# Side-chain replacements in a minibinder against Staphylococcus kloosii phosphoglycerate mutase

The starting design was a helical minibinder of 64 residues that lay with its first two helices against phosphoglycerate mutase from Staphylococcus kloosii. All structures and effects on binding described here were predicted by computation, not measured.

Target sequence: MLYFIRHGQAEHNLNEPHNFDLKNPKLTKHGINQIKKLRMLFNNNTKIWCSPTVRTIESAQLISGTAQLNILDILGPRTFPHKICSMHNCDQLNFDLSSINISIIKLLNNVHPNDFTDEAFMNIFKNFIKNYVDEQYDHLFVTHDGVIATLFKYCNDVSLDRDSNNDLILYNEVHQFEMQNFFS

Starting binder sequence: PGYLLKILLRNIKTRSPEDIKDLYEILVQSLRKQIKTGKKEDKKDLREELKKVKEVYKEYVKKQ

A model of the two together, with the target as the first chain:
Amino acid sequence: MLYFIRHGQAEHNLNEPHNFDLKNPKLTKHGINQIKKLRMLFNNNTKIWCSPTVRTIESAQLISGTAQLNILDILGPRTFPHKICSMHNCDQLNFDLSSINISIIKLLNNVHPNDFTDEAFMNIFKNFIKNYVDEQYDHLFVTHDGVIATLFKYCNDVSLDRDSNNDLILYNEVHQFEMQNFFS
Amino acid sequence: PGYLLKILLRNIKTRSPEDIKDLYEILVQSLRKQIKTGKKEDKKDLREELKKVKEVYKEYVKKQ
């Protein structure tokens, strides 16, 4: 099973859109408490994948503890419905090397995930699922609302708008998908 | 059972009542979102899973 969650509340999420230009925003105290409630999603049969941002790495560590993190560039920030972002909250950490406790997978050849159309994004992500997602495990993806919105568009034919209150992807929402949702 | 229901059942015997309350609230919120944003053909199964999650938690609370 594949589970997708948004990172916990971070500094740029306070008084939106006021703080969107913060560089590498961290989890707030409230965001830490939100993510701690999600620890029950993780067990010894769970693989964890996270976006290369401070807030997603912090969220993944709070859930998995000392387990190996799989850093995956395609999980990075995306805007929705339109792919327009010039603010520093979209900046990704640059990783050059794997370490013992971190596995790094670069699928995008240093192109930002927001520079892909939803179709191109999903073609790359489907190939990742085919090659890296072992069905013997549950797979937890710690990511951003823009990635989850892309999954809703592709898998469910539902287009969300971040400026609509009814379309918000909230903290502590668990979005489940089956492998077959990607390969119809 | 649905996968969110499986997460509840996996944890309900080993976690504190406070943790199970937090998990329950997360799962209910998540299922309501999926019912709202899911495919029409999936909504019946999602509503049934939500009902089962609520029933499991209700019985858990009675036993506290």

Binder helix 1 ran from the target strand residues Met1, Tyr3, Val174 and Gln176 to the target helix bearing Met40 and Leu41, whose backbone formed hydrogen bonds with binder Arg10 and Asn11. Helix 2 returned across that target helix and followed the target segment from Asn166 to Gln176, bonding to its backbone through binder Gln29, Ser30, Lys33, Gln34 and Lys36. Each variant was built on and compared with the best design so far, called the template.

## The two contact helices

Leu31Asn/Lys33Ile produced a large predicted loss. Binder Lys33 had hydrogen-bonded to the backbone of target Leu168 and rested against Glu173, whereas isoleucine could not make that bond and only grazed the surface. Binder Gln29 also traded its bond to the target Tyr171 backbone for one to Glu173. Binder Leu31 had scarcely met the target, so any cost of a polar residue there may have arisen within the binder's own fold.

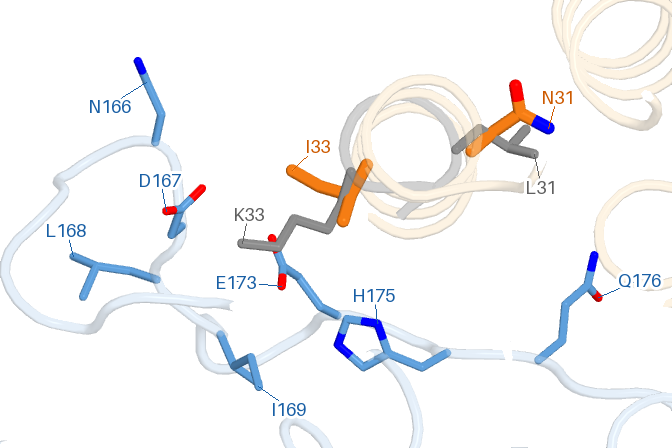
Lys33Ile and Leu31Asn near target Leu168, Glu173 and Gln176, with old side chains in gray, new ones in orange and target residues in blue. The close-ups each come from a single predicted structure, whose polar contacts are dashed; the discussion ignores those that don't recur across predictions.

Arg10Met/Ile26Leu gave a predicted loss. Methionine lacks the hydrogen-bond donors with which binder Arg10 had held the backbone of target Met40 and Leu41, and the neighboring bond from binder Asn11 disappeared too. On helix 2, Leu26 left target Lys37 and reached Leu41, Glu173 and Val174. It remained well engaged, which pointed to the missing backbone bonds as the likelier cost.

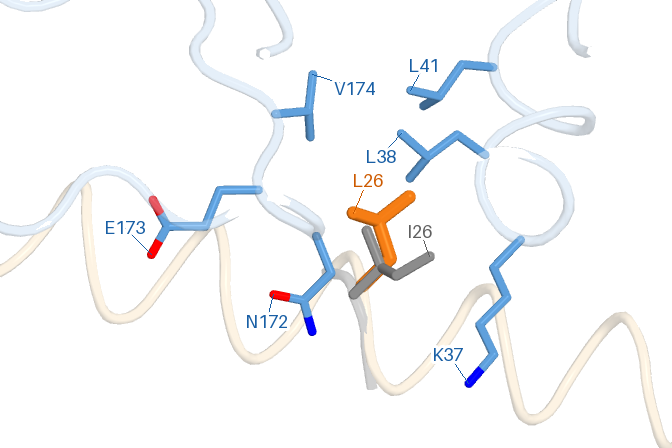
Ile26Leu among target Lys37, Leu38, Leu41 and Asn172.

With Ile7Lys/Leu23Tyr, the result was a predicted loss. Binder Lys7 formed a salt bridge with target Asp138 but gave up the nonpolar contact that isoleucine had made with target Leu41. Binder Tyr23 lay against target Met40, as leucine had. Bonds to the backbone of target Met40, Leu41 and Tyr171 were lost elsewhere, and the new charge pair apparently did not compensate.

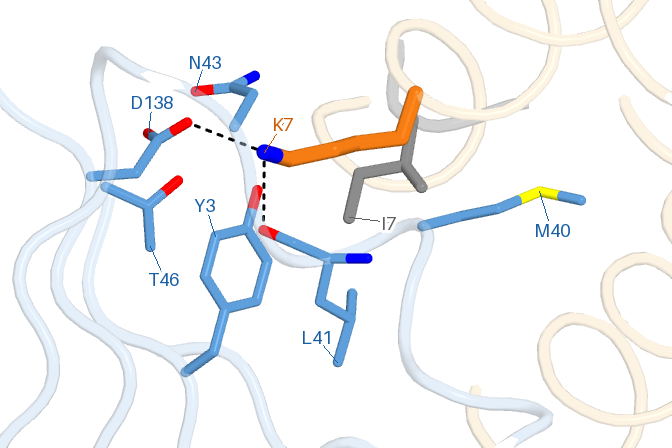
Ile7Lys with target Tyr3, Leu41 and Asp138.

Leu4Phe/Ile7Met/Glu18Asp/Lys33Ala left predicted binding essentially unchanged, and the template was kept. Binder Phe4 only brushed target Val174 and Gln176, binder Met7 kept contact with target Leu41, and binder position 18 had no steady target partner before or after. Binder Ala33 lost the bond to target Leu168 but still met Glu173, suggesting that the lysine was dispensable.

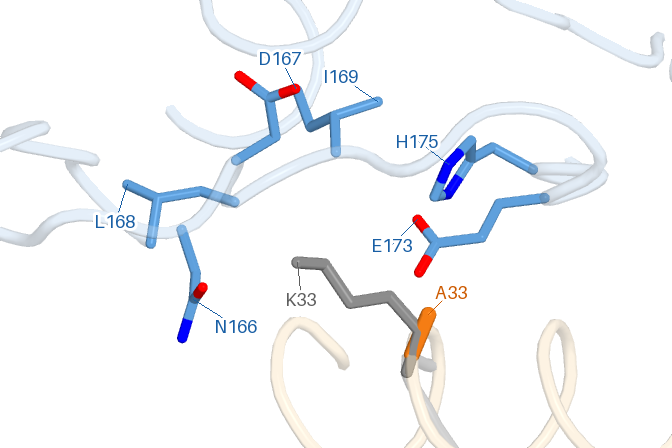
Lys33Ala beside target Leu168 and Glu173.

Ile7Met/Arg10Thr led to a predicted loss. Binder Met7 preserved the contacts with target Tyr3 and Leu41, but the short Thr10 no longer engaged the target. Binder Lys36 also lost its bond to target Asn166. Since Met7 had been tolerated in the preceding variant, removal of the arginine was the more plausible cause.

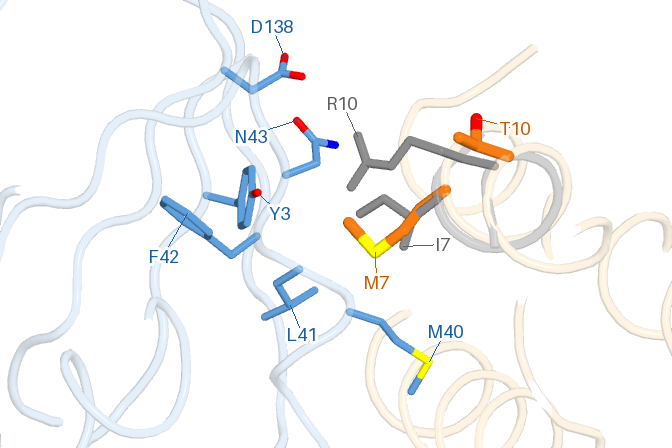
Ile7Met and Arg10Thr facing target Tyr3, Met40 and Leu41.

For Leu4Gln/Leu23Gln/Gln29Val/Leu31Phe, the predicted loss was large. Binder Gln4 left target Val174 and Gln176 to bond with the Leu41 backbone, and binder Gln23 retained only faint contact with target Met40. Binder Val29 could not reproduce the bond to target Tyr171, while Phe31 on the binder found no steady partner. Exchanging polar and nonpolar character probably mismatched several sites, although no single replacement could be blamed.

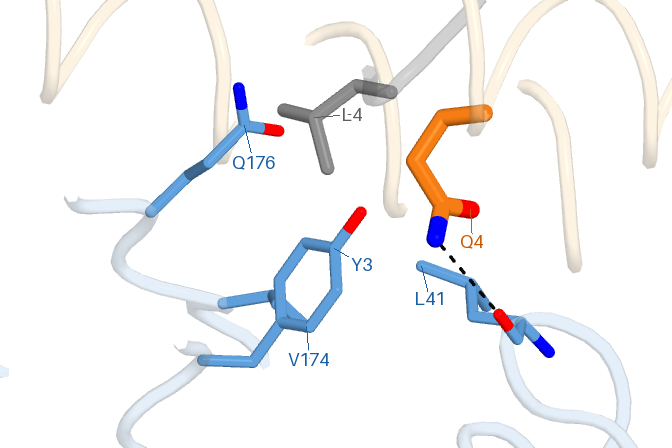
Leu4Gln amid target Leu41, Val174 and Gln176.

Tyr3Gln/Gln34Asn yielded a predicted gain and became the template. Binder Gln3 kept the tyrosine's contacts with target Met1 and Tyr3 and added Gln176. The shorter Asn34 on helix 2 released target Gln176 while keeping the bond to the Val174 backbone, and binder Lys36 acquired a salt bridge with target Asp167. The smaller side chains may have fitted better around the target strands, but their contributions were not separated.

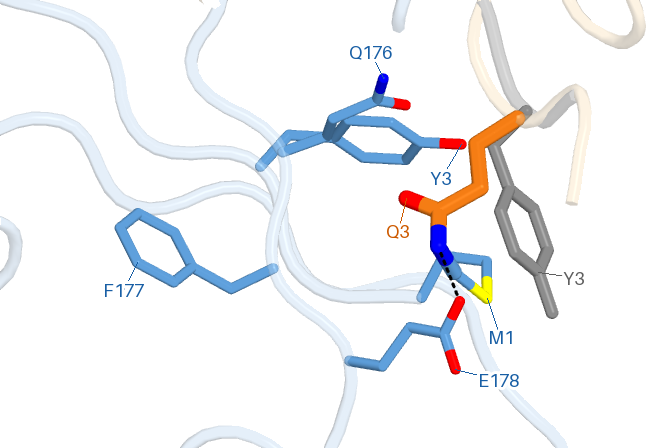
Tyr3Gln on the binder, next to target Met1, Tyr3 and Gln176.

## The target Met40 patch and the binder loop after helix 2

Leu23Val/Gly38Leu made no appreciable difference to predicted binding and was not carried forward. Binder Val23 remained a nonpolar partner for target Met40 and also met Leu41, while Leu38 in the binder loop stayed as marginal as the glycine. Contacts gained at target Lys37 and Leu41 may have been offset by those that helix 1 lost at target Tyr3 and Val174.

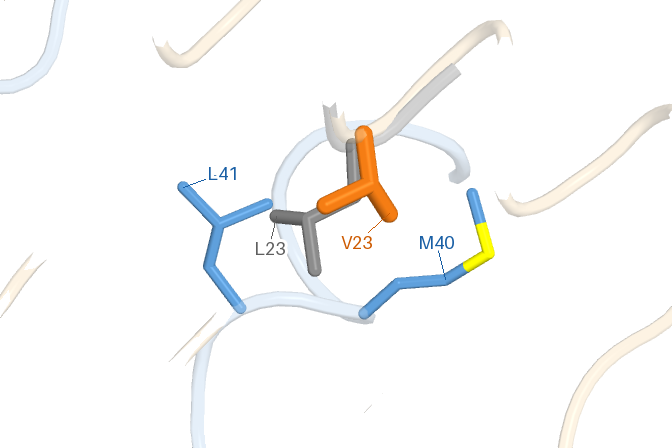
Leu23Val against target Met40 and Leu41.

Asp19Trp/Gly38Leu brought a large predicted loss. The variant could not be placed reliably on the target, so its contacts offered no explanation. Because Gly38Leu had just been tolerated, suspicion fell on the bulky tryptophan, which replaced a small charged side chain lying against target Met40.

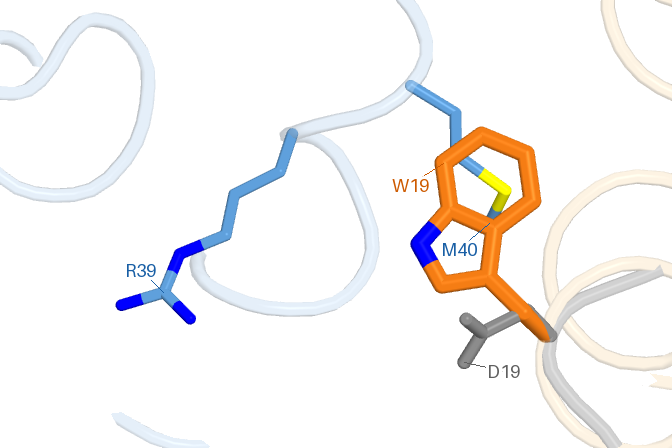
Asp19Trp near target Arg39 and Met40, with the variant laid onto the template's pose.

Pro1Arg/Asp19Tyr/Leu23Phe/Gly38Gln resulted in a large predicted loss. Binder Tyr19 and Phe23 both lay against target Met40, binder Gln38 bonded to the target Gln176 backbone, and the new arginine remained peripheral. Helix 1, however, lost contacts with target Tyr3 and Val174. Similar losses had been tolerated with Leu23Val/Gly38Leu, so the contacts did not fully explain the outcome; crowding by aromatic rings near target Met40 was one possibility.

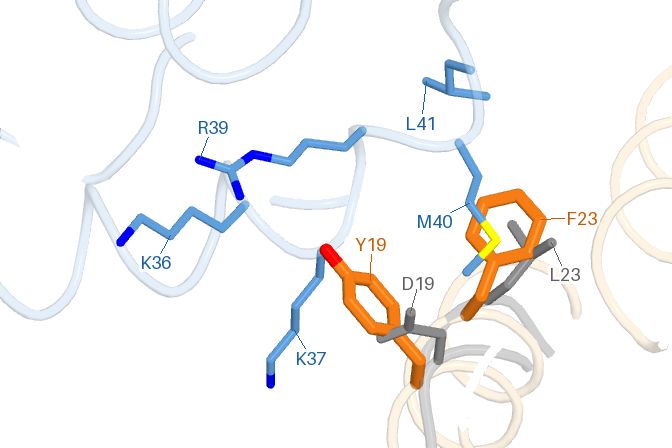
Asp19Tyr and Leu23Phe over target Lys37, Met40 and Leu41.

## The target strand at Gln176 and the flanking contacts

Leu4Phe/Leu46Phe gave a predicted gain and was adopted as the template. Binder Phe4 held target Val174 and Gln176, although helix 1 lost contact with target Tyr3. On helix 3, Phe46 settled against target Gln176, which leucine had hardly reached. Binder Leu23 and Ile26 gained contact with target Leu41, and binder Asp22 formed a salt bridge with target Lys37. The larger rings may have filled space along the strand, though Phe4 had earlier appeared in a neutral variant and neither replacement was tested alone.

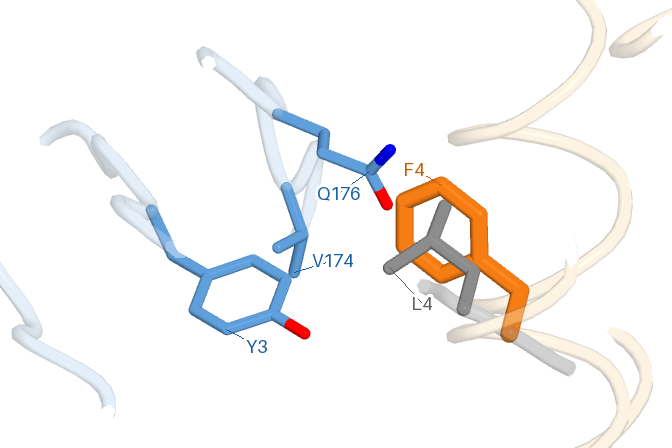
Leu4Phe beside target Tyr3, Val174 and Gln176.

After Arg15Leu/Leu27Ile/Gln29Asn/Lys39His, predicted binding was about the same, and the template stood. Binder Leu15 maintained the contact with target Met40, while binder Ile27 lost a slight one with Leu41. The shorter Asn29 on helix 2 missed the target Tyr171 backbone, and His39 in the binder loop kept target Asn156 but released Asn181 and Ser184. The contacts did not show why this thinner interface carried no clear penalty.

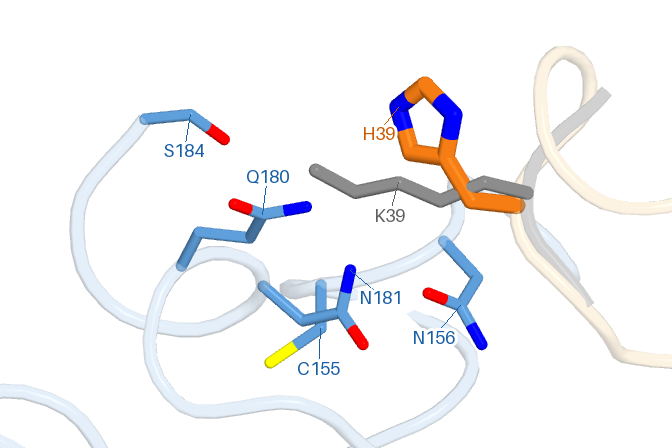
Lys39His near target Asn156, Asn181 and Ser184.

## Helix 2 and the target loop from Asn166 to Val174

Ile7Met/Lys33Ala/Lys36Arg/Lys39Leu produced a predicted gain, and all four replacements entered the template. Binder Ala33 gave up the bond to target Leu168, and binder Arg36 exchanged the lysine's links to target Asn166 and Asp167 for a salt bridge with Glu173. Removing the long, positive side chain one turn earlier may have made room for this pairing.

Binder Met7 spanned target Tyr3 and Leu41, where isoleucine had by then met only Leu41, and binder Leu39 kept contact with target Asn156. Binder Leu27 also closed on target Leu41, and binder Gln29 added a bond to the target Asn172 backbone. The gain could be assigned only to the set as a whole.

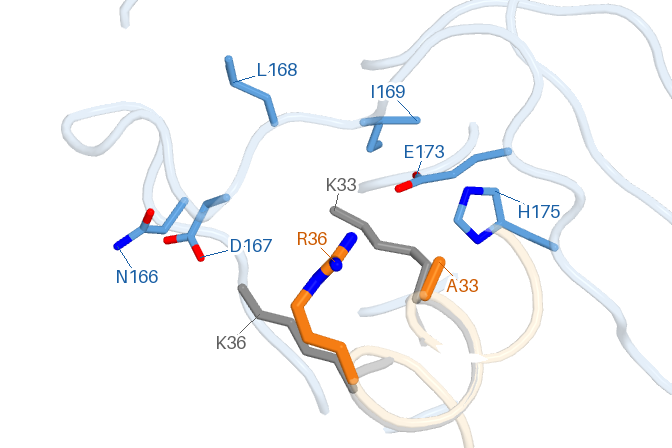
Lys33Ala and Lys36Arg alongside target Asn166, Asp167, Leu168 and Glu173.

Arg10Met/Ile26Leu/Leu27Tyr/Ala33Gly incurred a large predicted loss. As in the earlier Arg10Met/Ile26Leu variant, binder positions 10 and 11 lost their bonds to the target helix. Binder Leu26 shifted from target Lys37 and Leu41 toward Asn172, while binder Tyr27 stayed on Leu41. Glycine all but lost the alanine's contact with target Glu173 and, being flexible, may also have weakened helix 2.

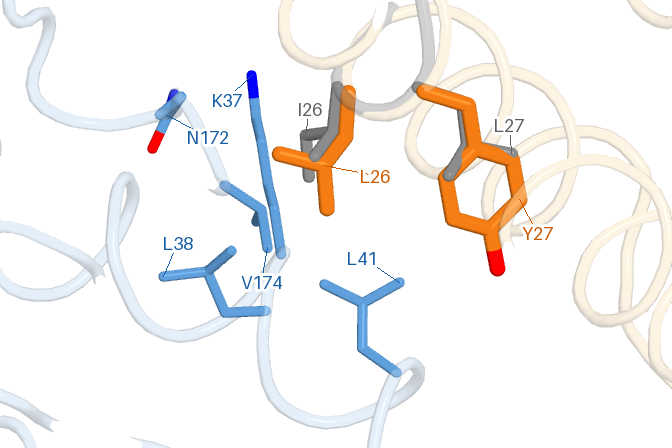
Ile26Leu and Leu27Tyr with target Lys37, Leu38, Leu41 and Asn172.

Arg36His/Leu39Tyr was predicted to be neutral and was not retained. Binder His36 replaced the salt bridge to target Glu173 with hydrogen bonds to Asp167 and the Asn166 backbone, suggesting that either polar arrangement could serve. Binder Tyr39 rested on target Asn156 much as leucine had.

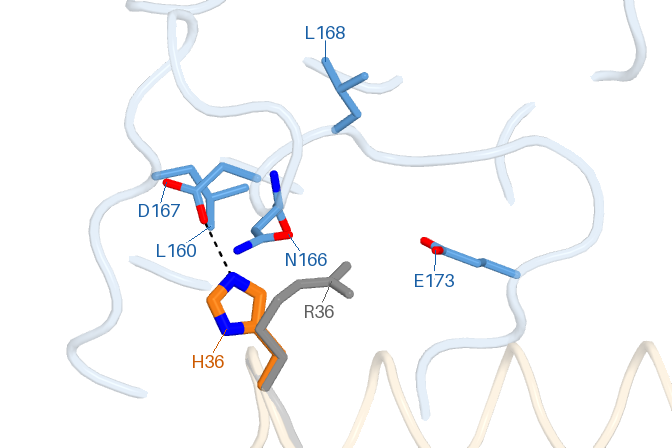
Arg36His near target Asn166, Asp167 and Glu173.

Gln29Lys/Ala33Tyr/Asn34His/Thr37Tyr caused a large predicted loss. The tyrosines reached more of the target than their predecessors, both touching Phe152 and bonding to Asp167. However, binder Lys29 lost the backbone bonds to target Tyr171 and Asn172, and binder His34 lost the one to Val174. Binder Leu23, Ile26 and Leu27 also lost contacts with target Met40 or Leu41. Bulk at one end of helix 2 may have levered the rest away from this nonpolar patch.

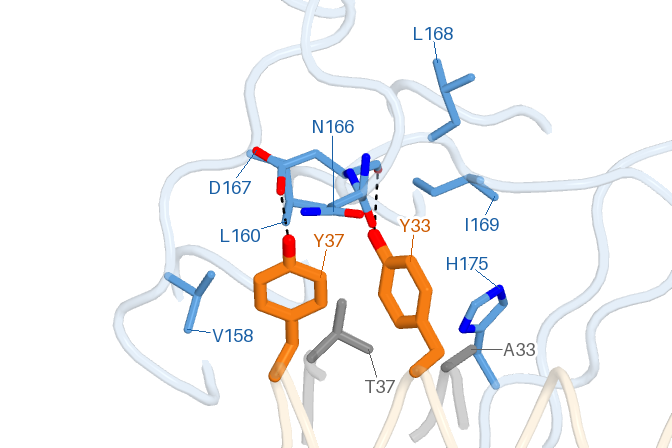
Thr37Tyr and Ala33Tyr against target Val158, Leu160, Asn166, Asp167 and His175.

## The whole interface

The best design carried Tyr3Gln/Leu4Phe/Ile7Met/Lys33Ala/Gln34Asn/Lys36Arg/Lys39Leu/Leu46Phe. It showed a large predicted gain over the starting design, and its interface was modelled with confidence.

Final binder sequence: PGQFLKMLLRNIKTRSPEDIKDLYEILVQSLRANIRTGLKEDKKDFREELKKVKEVYKEYVKKQ

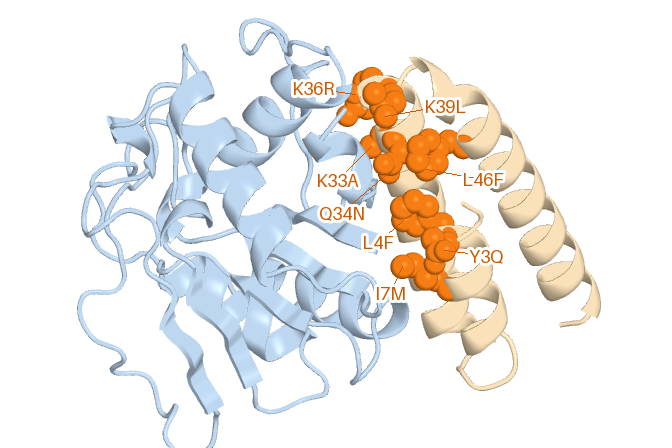
The final complex, with the target in pale blue, the binder in pale orange and side chains that differ from the start as orange spheres.

The predictions favored a binder that covered the target helix around Met40 and Leu41 with nonaromatic, nonpolar side chains, here Met7, Leu23, Ile26 and Leu27, and bonded to its backbone through Arg10 and Asn11. Around target Val174 and Gln176, they favored binder Phe4 and Phe46 together with the polar Gln3, Ser30 and Asn34. Opposite target Glu173, the preferred arrangement was a small alanine at binder position 33 and a polar partner, arginine or histidine, at 36. Binder position 39 accepted varied side chains.

The predictions disfavored variants that removed binder Arg10, replaced Leu31, put aromatic rings at 19 or 23, or carried lysine at 7, glutamine at 4 and 23, leucine at 26, glycine at 33, or tyrosines at 33 and 37. These replacements were all made in combination, so their individual effects remained inferences. Overall, predicted binding fared best when new contacts were added while the nonpolar cover and backbone bonds at target Met40 and Leu41 were largely preserved.